# Tuning an antibody Fv against Campylobacter phytanoyl-CoA dioxygenase

The starting design was an antibody Fv modelled on a patch of loops and short helical stretches of phytanoyl-CoA dioxygenase from Campylobacter.

Target sequence: MRKIRELLAKSLFRLASTDYQTQYIDNSTIYEYVVPEDLIEEVANFCREAQLDCFKNNFSERELEFANILRNKILNLPNGDIYGTNIWAELKIDAEKFLNILGYQIKDFDYSTIDNIDRNELGK

Starting design: VH: EVTLKESGPALVKPTQTLTLTCTFSGFSLDDRGVILGWIRQPPGKALEWLANIFRGNYKKYNPSLKNRLTISKDTSKNQVVLTMTNMDPVDTATYYCARIYGLRMDVWGQGTMVTVSS VL: DIQMTQSPSSLSASVGDRVTITCLASEDVDNFLAWYQQKPGKAPKLLIYAADNLESGVPSRFSGSGSGTDYTLTISSLQPEDFATYYCQQLYKHPLTFGGGTKVEIK

This is the structural model for those sequences.
């Protein structure tokens, strides 16, 4: 199993999954929440890293082409809060499509223990 | 040292828009787990939460005031701005900003009194 | 929305008395409950967070207890500087909500 493929797939799942976003964005608590901008930034970053010489052999030409298209779309997004807009809905569709191209489905992920949520943890 | 300070007009006429600024130091809204909230308190009455702004542009509003409130930030100035439209005498209150960190509002500004009167 | 019912609304007590203030949530808040002290003309000051954790610098005569929907702030021996209004707040989910307050006065 290729770690870089798994990391990209997890980032796409978080951007695609309505249930994940309902739990951690719409119904978030102050101690467990997800910042919407982190979802698109993380996808863009792994799409860029997939193109690196050390990682690109883990992906097909089709997968690398989709990664480049999705990253460029994210980099050209308007400033401001796009969560809940038609733009966001398009990104969710693109993310799910790419997730399926990689060989995964949203149902393959258990979001109840996801590592990438912000936590407002007790005192440090 | 973490500090917050509210600023804005002391007097607003009915129907006008209130704009309040919270200037903070000693932390960044880009820090994980940091939230900045606005709370108000009418004279002699209980505290009422208004809005939170999280890292990035993620925001939550009190649903009873949702169509009247806008919260935004200017990270270059360490400022958060609350705008409240269509002010009414019942909105007369002291307005506070506070940091939420570690499951509590651990640091509060001194508050700014806003009177809504003709 | 989670409603916070605080009782009593006011009380009078003597220096040295044990004071108990209660806060009832309309639904389980899972210990995401804070207590604040507010003196006239001042901002609220955090006393207790996560139901029973004493904030740094707060005197040990203050304590919190409870779980689920029922929470209590206790002042074990009331001091002259403890005249204030006390508020509970749930931080479990939005909208964040406060109790109505308890005014503590000296006899």
């Amino acid at each position: 199993m290729r770690k870089i493929r798994e990391l990209l797939a997890k980032s796409l799942f978080r951007l695609a999954s309505t249930d994940y976003q309902t739990q951690y964005i719409d119904n978030s608590t102050i101690y467990e929440y997800v910042v919407p901008e982190d979802l698109i930034e993380e996808v863009a970053n792994f799409c860029r890293e997939a193109q690196l010489d050390c990682f690109k052999n883990n992906f097909s030409e089709r997968e690398l082409e989709f990664a480049n298209i999705l990253r460029n779309k994210i980099l050209n997004l308007p400033n401001g809060d796009i969560y809940g807009t038609n733009i966001w809905a398009e990104l969710k569709i693109d993310a799910e499509k790419f997730l399926n191209i990689l060989g995964y489905q949203i149902k393959d992920f258990d979001y109840s223990t996801i590592d990438n949520i912000d936590r407002n943890e007790l005192g440090k | 040292e973490v500090t917050l300070k509210e600023s804005g007009p002391a007097l607003v006429k009915p129907t006008q828009t209130l704009t309040l600024t919270c200037t903070f130091s000693g932390f960044s809204l880009d820090d994980r787990g940091v939230i900045l909230g606005w709370i108000r308190q009418p004279p002699g009455k209980a505290l009422e939460w208004l809005a939170n702004i999280f890292r990035g542009n993620y925001k939550k509003y009190n649903p009873s005031l949702k169509n009247r409130l806008t919260i935004s930030k200017d990270t270059s100035k360490n400022q958060v701005v609350l705008t409240m439209t269509n002010m009414d005498p019942v909105d007369t209150a002291t307005y506070y900003c506070a940091r939420i960190y570690g499951l509590r509002m651990d640091v509060w500004g001194q508050g700014t009194m806003v009177t809504v009167s003709s | 929305d989670i409603q916070m019912t605080q009782s009593p609304s006011s009380l009078s007590a003597s220096v040295g008395d044990r004071v108990t203030i209660t806060c009832l949530a309309s639904e389980d808040v899972d210990n995401f409950l804070a207590w604040y002290q507010q003196k006239p003309g001042k901002a609220p000051k955090l006393l207790i967070y996560a139901a029973d954790n004493l904030e740094s610098g707060v005197p040990s005569r203050f304590s919190g207890s409870g779980s689920g929907t029922d929470y209590t702030l206790t002042i074990s021996s009331l001091q002259p500087e403890d005249f204030a209004t006390y508020y509970c707040q749930q931080l479990y989910k939005h909208p964040l909500t406060f109790g109505g307050g308890t005014k503590v006065e000296i006899k």

Every structure and every effect on binding described here was computed, not measured. The prefixes H: and L: mark the antibody's heavy and light chains, and target residues carry no prefix. Numbering is sequential along each chain.

CDR-H2 lay along the target from I25 to D38, making both polar and nonpolar contacts. H:I35, L:L91 and L:L96 gathered around I30, while H:L103 and L:F32 met Y31. H:R32 and H:R55 formed salt bridges with D118, and H:L103 and L:Y49 rested against L122.

Each trial mutated the parent sequence, meaning the best design up to that point, and was compared with it.

## Trial 1: H:I100->T + L:H94->L

In the CDR3 loops, H:I100 grazed I30, and L:H94 grazed S28 and I30. The pair of mutations was predicted to weaken binding. The variant could not be placed reliably on the target, leaving no contacts to explain the loss.

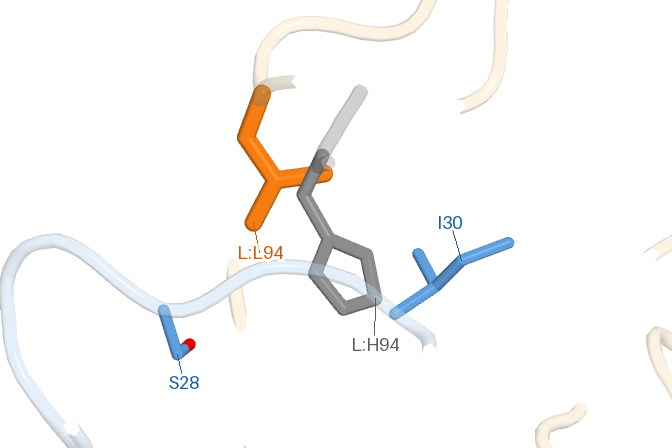
Close-up of L:H94->L, with the old side chain in gray, the new one in orange, and target residues S28 and I30 in blue. These views use one predicted model apiece and draw its polar contacts as dashes; only those that persist from model to model count as bonds in the text.

## Trial 2: H:K60->V + L:Y49->L

H:K60 in CDR-H2 hydrogen-bonded to the backbone of I25 and D26, while framework residue L:Y49 lay against L122. This variant scored below the parent sequence, and its placement was uncertain. Valine's side chain cannot donate hydrogen bonds, a plausible cost, although either mutation could have been responsible.

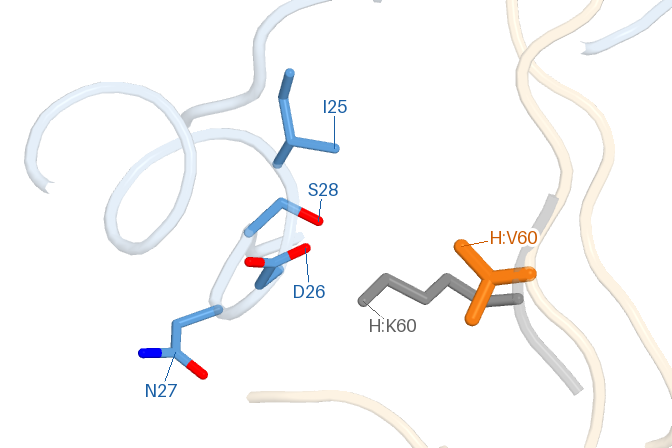
H:K60->V beside target residues I25, D26, N27 and S28.

## Trial 3: H:R104->W

H:R104 in CDR-H3 only brushed G123. Tryptophan was predicted to diminish binding, and no dependable binding geometry emerged. So faint a contact did not explain the result, though the bulky ring may have disturbed the loop.

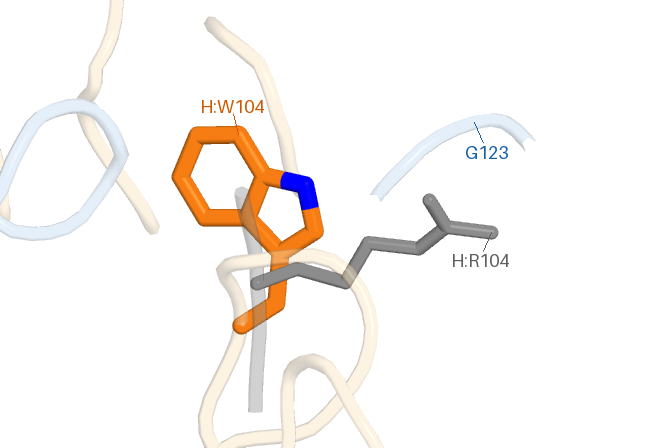
H:R104->W near target residue G123.

## Trial 4: H:R55->L + H:I100->V

H:R55 in CDR-H2 leaned on V35 and formed salt bridges with D38 and D118, while H:I100 skimmed I30. The combination scored below the parent sequence. It gave no trustworthy complex, but leucine cannot pair with acidic residues, which may have mattered more than the trimming of H:I100.

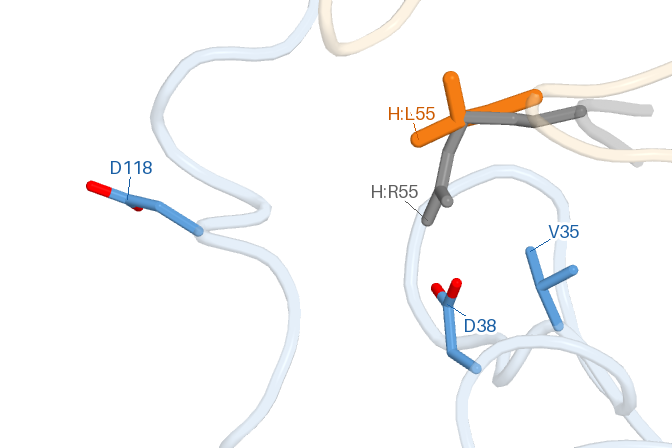
H:R55->L with target residues V35, D38 and D118.

## Trial 5: H:N57->Y + H:Y58->L

In CDR-H2, H:N57 hydrogen-bonded to E37 and touched D81. H:Y58 contacted I25, Y33 and P36, with hydrogen bonds to S28 and the I25 backbone. Together, the mutations were predicted to strengthen binding greatly, and the variant became the parent sequence.

H:Y57 made a backbone hydrogen bond to E37 and spread across E37, G80 and D81. H:L58 settled against Y33 and V35, and H:K60 gained a hydrogen bond to S28. Broader coverage at H:57 with a compact hydrophobic neighbour may have outweighed the lost bonds, but neither mutation was tested alone.

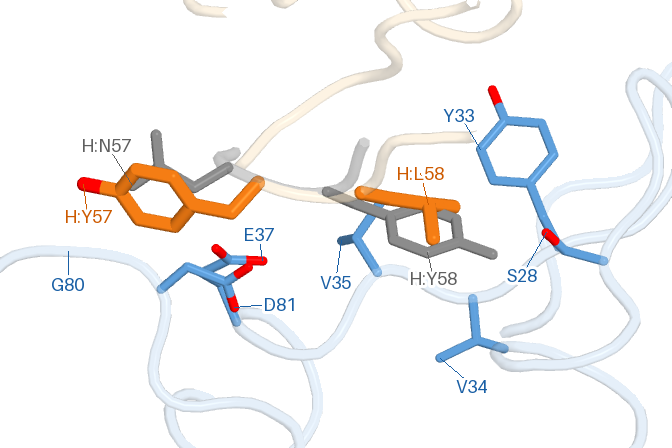
H:N57->Y + H:Y58->L among target residues S28, Y33, V35, E37, G80 and D81.

## Trial 6: H:L58->M + H:R104->L

H:L58 sat against Y33 and V35, whereas H:R104 had no persistent target contact. These replacements were predicted to diminish binding.

Methionine additionally reached I25 and P36, H:L104 grazed G123, and H:I35 picked up Y33. However, the H:K60 bond to S28 disappeared, as did the packing of L:Y92 on Y31 and L:H94 on T29. Local gains may have come at the light chain's expense, or the arginine may have mattered indirectly.

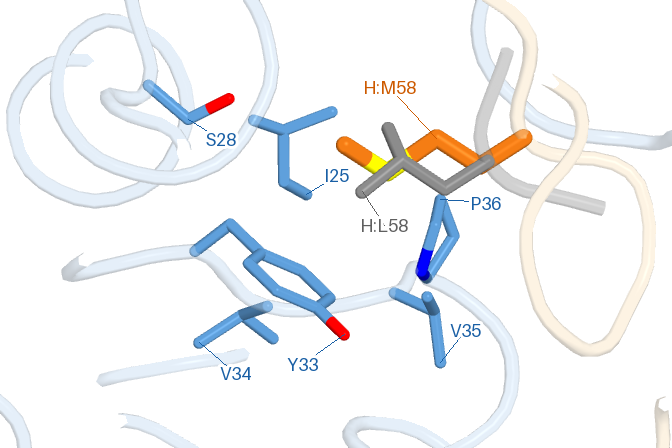
H:L58->M with target residues I25, Y33, V35 and P36.

## Trial 7: L:F32->I

L:F32 in CDR-L1 rested on Y31. Isoleucine was predicted to boost binding and was carried forward into the parent sequence.

L:I32 kept the Y31 contact. Elsewhere, H:G102 gained a backbone hydrogen bond to N120, and H:K60 lost its bond to S28. The smaller side chain perhaps let CDR-H3 settle differently, though these contacts did not establish a cause.

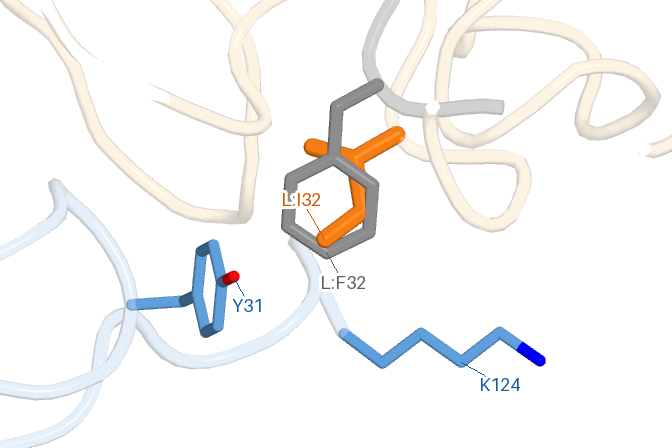
L:F32->I with target residues Y31 and K124.

## Trial 8: L:Y92->L

L:Y92 in CDR-L3 lay against Y31 and made a backbone hydrogen bond to it. The leucine variant scored below the parent sequence. Packing survived but the bond did not, suggesting that the aromatic ring helped to align the backbone.

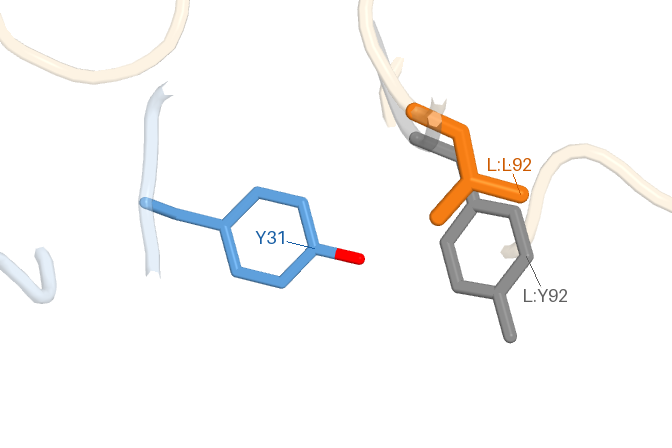
L:Y92->L next to target residue Y31.

## Trial 9: H:N52->V

H:N52 in CDR-H2 made only glancing contact with I30. Valine was predicted to weaken binding.

It found no stable partner, and although H:K60 regained its S28 bond, L:H94 lost its hold on T29 and the S28 backbone. The asparagine may have supported the arrangement of nearby loops.

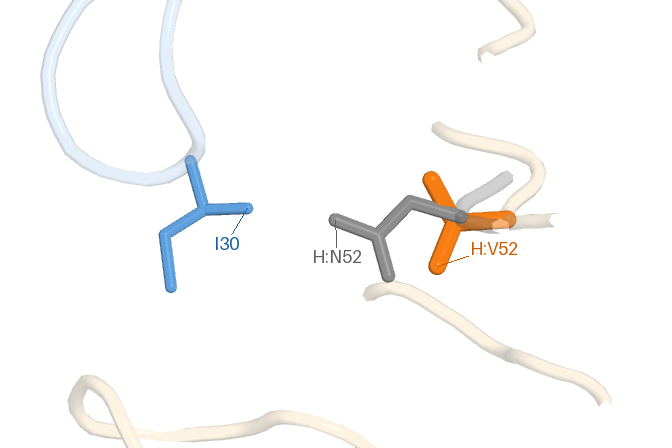
H:N52->V near target residue I30.

## Trial 10: H:I35->W

H:I35 in CDR-H1 belonged to the hydrophobic cluster around I30. With tryptophan there, the design scored far below the parent sequence.

H:W35 contacted I30 and Y33 and hydrogen-bonded to the I30 backbone, while H:F54 and H:K60 also gained contacts. Yet L:L96 lost I30, H:R55 lost D118, and H:G102 lost N120. The large ring probably wedged the surfaces out of register, so added contacts did not mean a better fit.

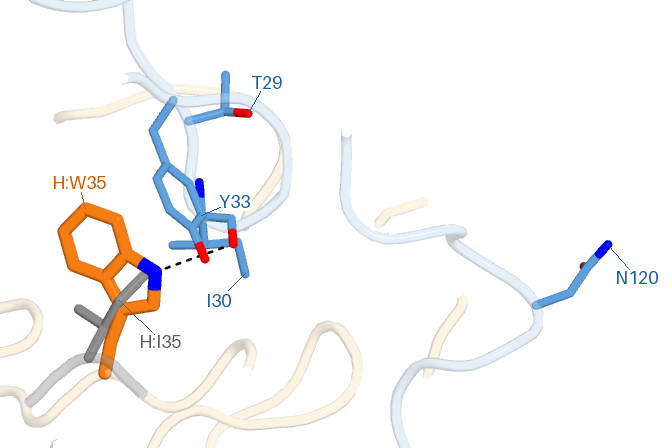
H:I35->W among target residues T29, I30, Y33 and N120.

## Trial 11: L:L96->V

L:L96 met I30 from CDR-L3. Shortening it to valine was predicted to diminish binding. L:V96 scarcely reached I30, and L:Y92 no longer packed against Y31, consistent with a gap that loosened the cluster.

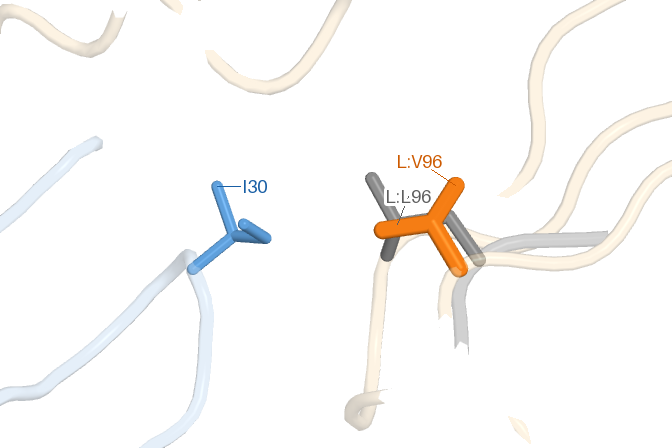
L:L96->V beside target residue I30.

## Trial 12: H:R104->Q + L:I32->Y

H:R104 lightly touched L122, and L:I32 sat against Y31. This pair was predicted to weaken binding severely, and the complex could not be modelled with confidence. Earlier trials had disfavored both a replacement of H:R104 and an aromatic ring at L:32, so both mutations may have contributed.

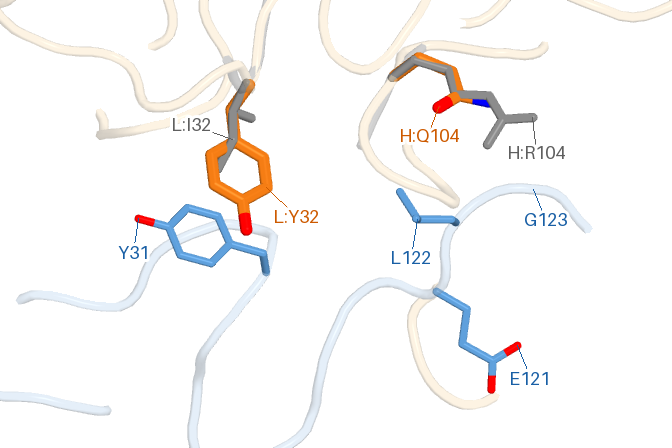
H:R104->Q + L:I32->Y laid onto the pose of the parent sequence, with target residues Y31, E121, L122 and G123.

## Trial 13: H:G33->R + H:R55->H

H:G33 in CDR-H1 skimmed Y33, R119 and N120, while H:R55 contacted V35 and paired with D38 and D118. The variant scored below the parent sequence.

H:R33 only brushed Y33. H:H55 lay against Y33 and V35 and hydrogen-bonded to D38, but formed no salt bridges. H:R32 traded its D118 bridge for a backbone bond to Y33, H:G102 lost N120, and H:K60 regained S28. Histidine, shorter and mostly neutral, probably suited the acidic patch less well, though its effect was not isolated.

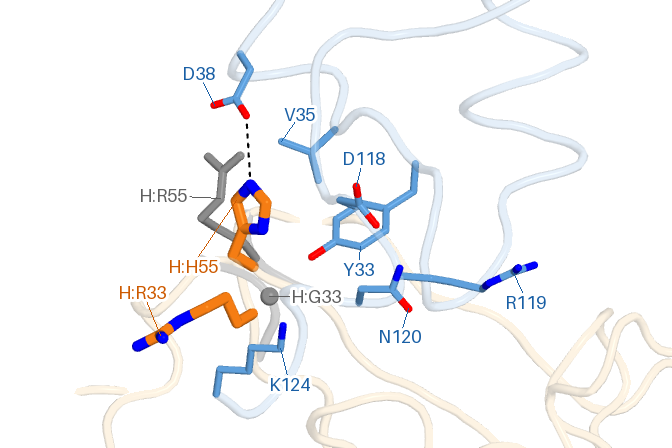
H:G33->R + H:R55->H with target residues Y33, V35, D38, D118, R119 and N120.

## Trial 14: H:R55->H + L:H94->Y

H:R55 bridged D38 and D118 beside V35, and L:H94 touched T29 and hydrogen-bonded to the S28 backbone. Changing both was predicted to diminish binding.

H:H55 kept V35 but offered only a hydrogen bond to D38. L:Y94 covered S28, T29 and I30 without the backbone bond. H:K60 and H:L103 gained contacts, while H:G102 lost N120. The extra packing apparently did not repay the lost polar interactions.

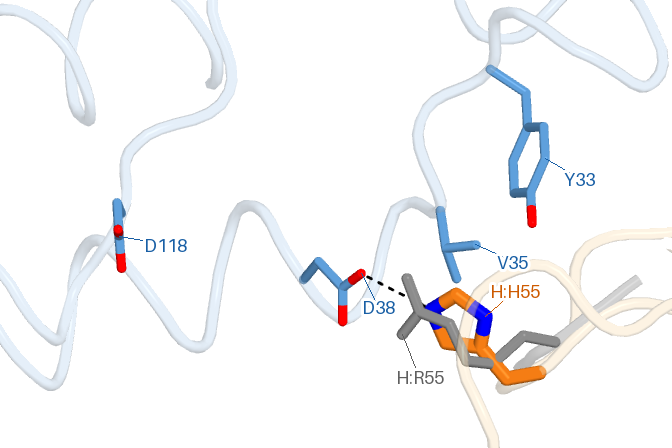
H:R55->H with target residues Y33, V35, D38 and D118.

## Trial 15: H:G102->E

H:G102 in CDR-H3 made a backbone hydrogen bond to N120. Glutamate scored about level with the parent sequence and was not adopted.

It merely grazed N120 and L122, while H:K60 recovered its S28 bond. Either the N120 bond contributed little or the exchange was roughly even.

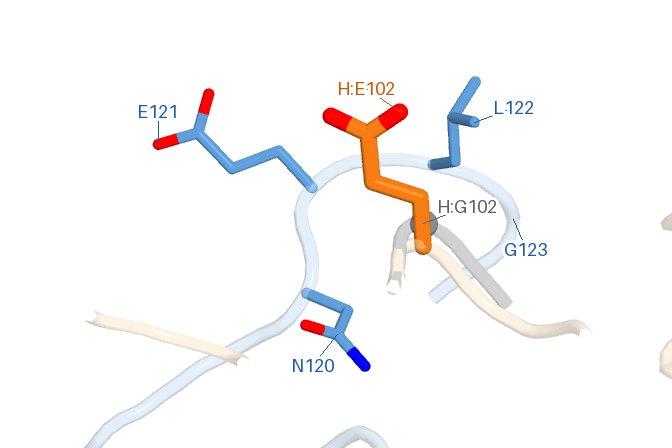
H:G102->E beside target residues N120, E121, L122 and G123.

## Trial 16: H:R32->K + H:G33->R

In CDR-H1, H:R32 lay against D118 in a salt bridge, and H:G33 brushed Y33, R119 and N120. Predicted binding was essentially unchanged, so the parent sequence stayed.

Both new residues contacted I117, and H:K32 made a backbone hydrogen bond to Y33. The D118 salt bridges and the H:G102 bond vanished, but L:D30 formed a salt bridge with R119, L:I32 also reached R119, and H:K60 bonded to S28. One set of contacts seemed to substitute for another.

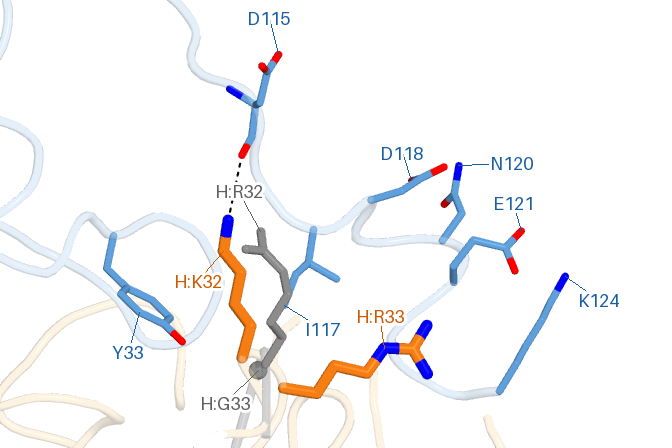
H:R32->K + H:G33->R among target residues Y33, I117, D118 and N120.

## Trial 17: H:K60->T

H:K60 hydrogen-bonded to the backbone of I25 and D26. Threonine was predicted to weaken binding. It only skimmed S28, and was probably too short to reach the backbone carbonyls available to lysine.

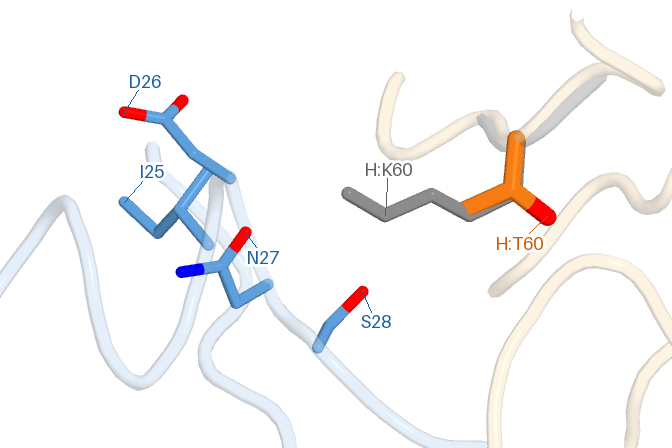
H:K60->T near target residues I25, D26, N27 and S28.

## The best design

The best design was the variant from trial 7, carrying H:N57->Y + H:Y58->L + L:F32->I. It scored far above the starting design, and its interface was predicted with moderate confidence.

Final design: VH: EVTLKESGPALVKPTQTLTLTCTFSGFSLDDRGVILGWIRQPPGKALEWLANIFRGYLKKYNPSLKNRLTISKDTSKNQVVLTMTNMDPVDTATYYCARIYGLRMDVWGQGTMVTVSS VL: DIQMTQSPSSLSASVGDRVTITCLASEDVDNILAWYQQKPGKAPKLLIYAADNLESGVPSRFSGSGSGTDYTLTISSLQPEDFATYYCQQLYKHPLTFGGGTKVEIK

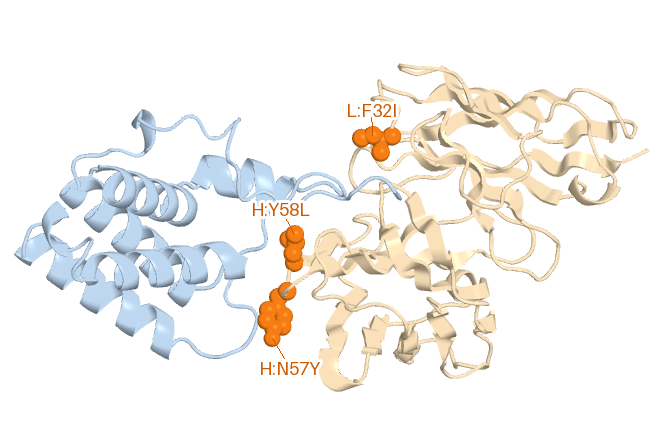
The whole final complex, with the target in pale blue, the binder in pale orange, and side chains that differ from the start as orange spheres.

## What this target wants from a binder

The predictions favored closely fitted hydrophobic side chains around I30 and Y31. H:I35, H:I100, L:L91 and L:L96 surrounded I30, while H:L103, L:I32 and L:Y92 met Y31. Size mattered in both directions, since tryptophan at H:35 and valine at L:96 were each disfavored. Beside Y31, isoleucine outscored phenylalanine at L:32, whereas tyrosine outscored leucine at L:92.

In CDR-H2, the predictions favored tyrosine at H:57 over E37, G80 and D81, paired with leucine at H:58 against Y33. They also favored long, positive side chains: lysine at H:60 for the I25 and D26 backbone and, judging only from paired mutations, arginine at H:55 near D38 and D118.

H:102 tolerated glutamate, and H:32 and H:33 tolerated a joint change, without predicted gain. The predictions argued against crowding or hollowing out the I30 cluster, shortening the basic CDR-H2 residues, or treating H:N52 and H:R104 as free to change because they made so little contact with the target.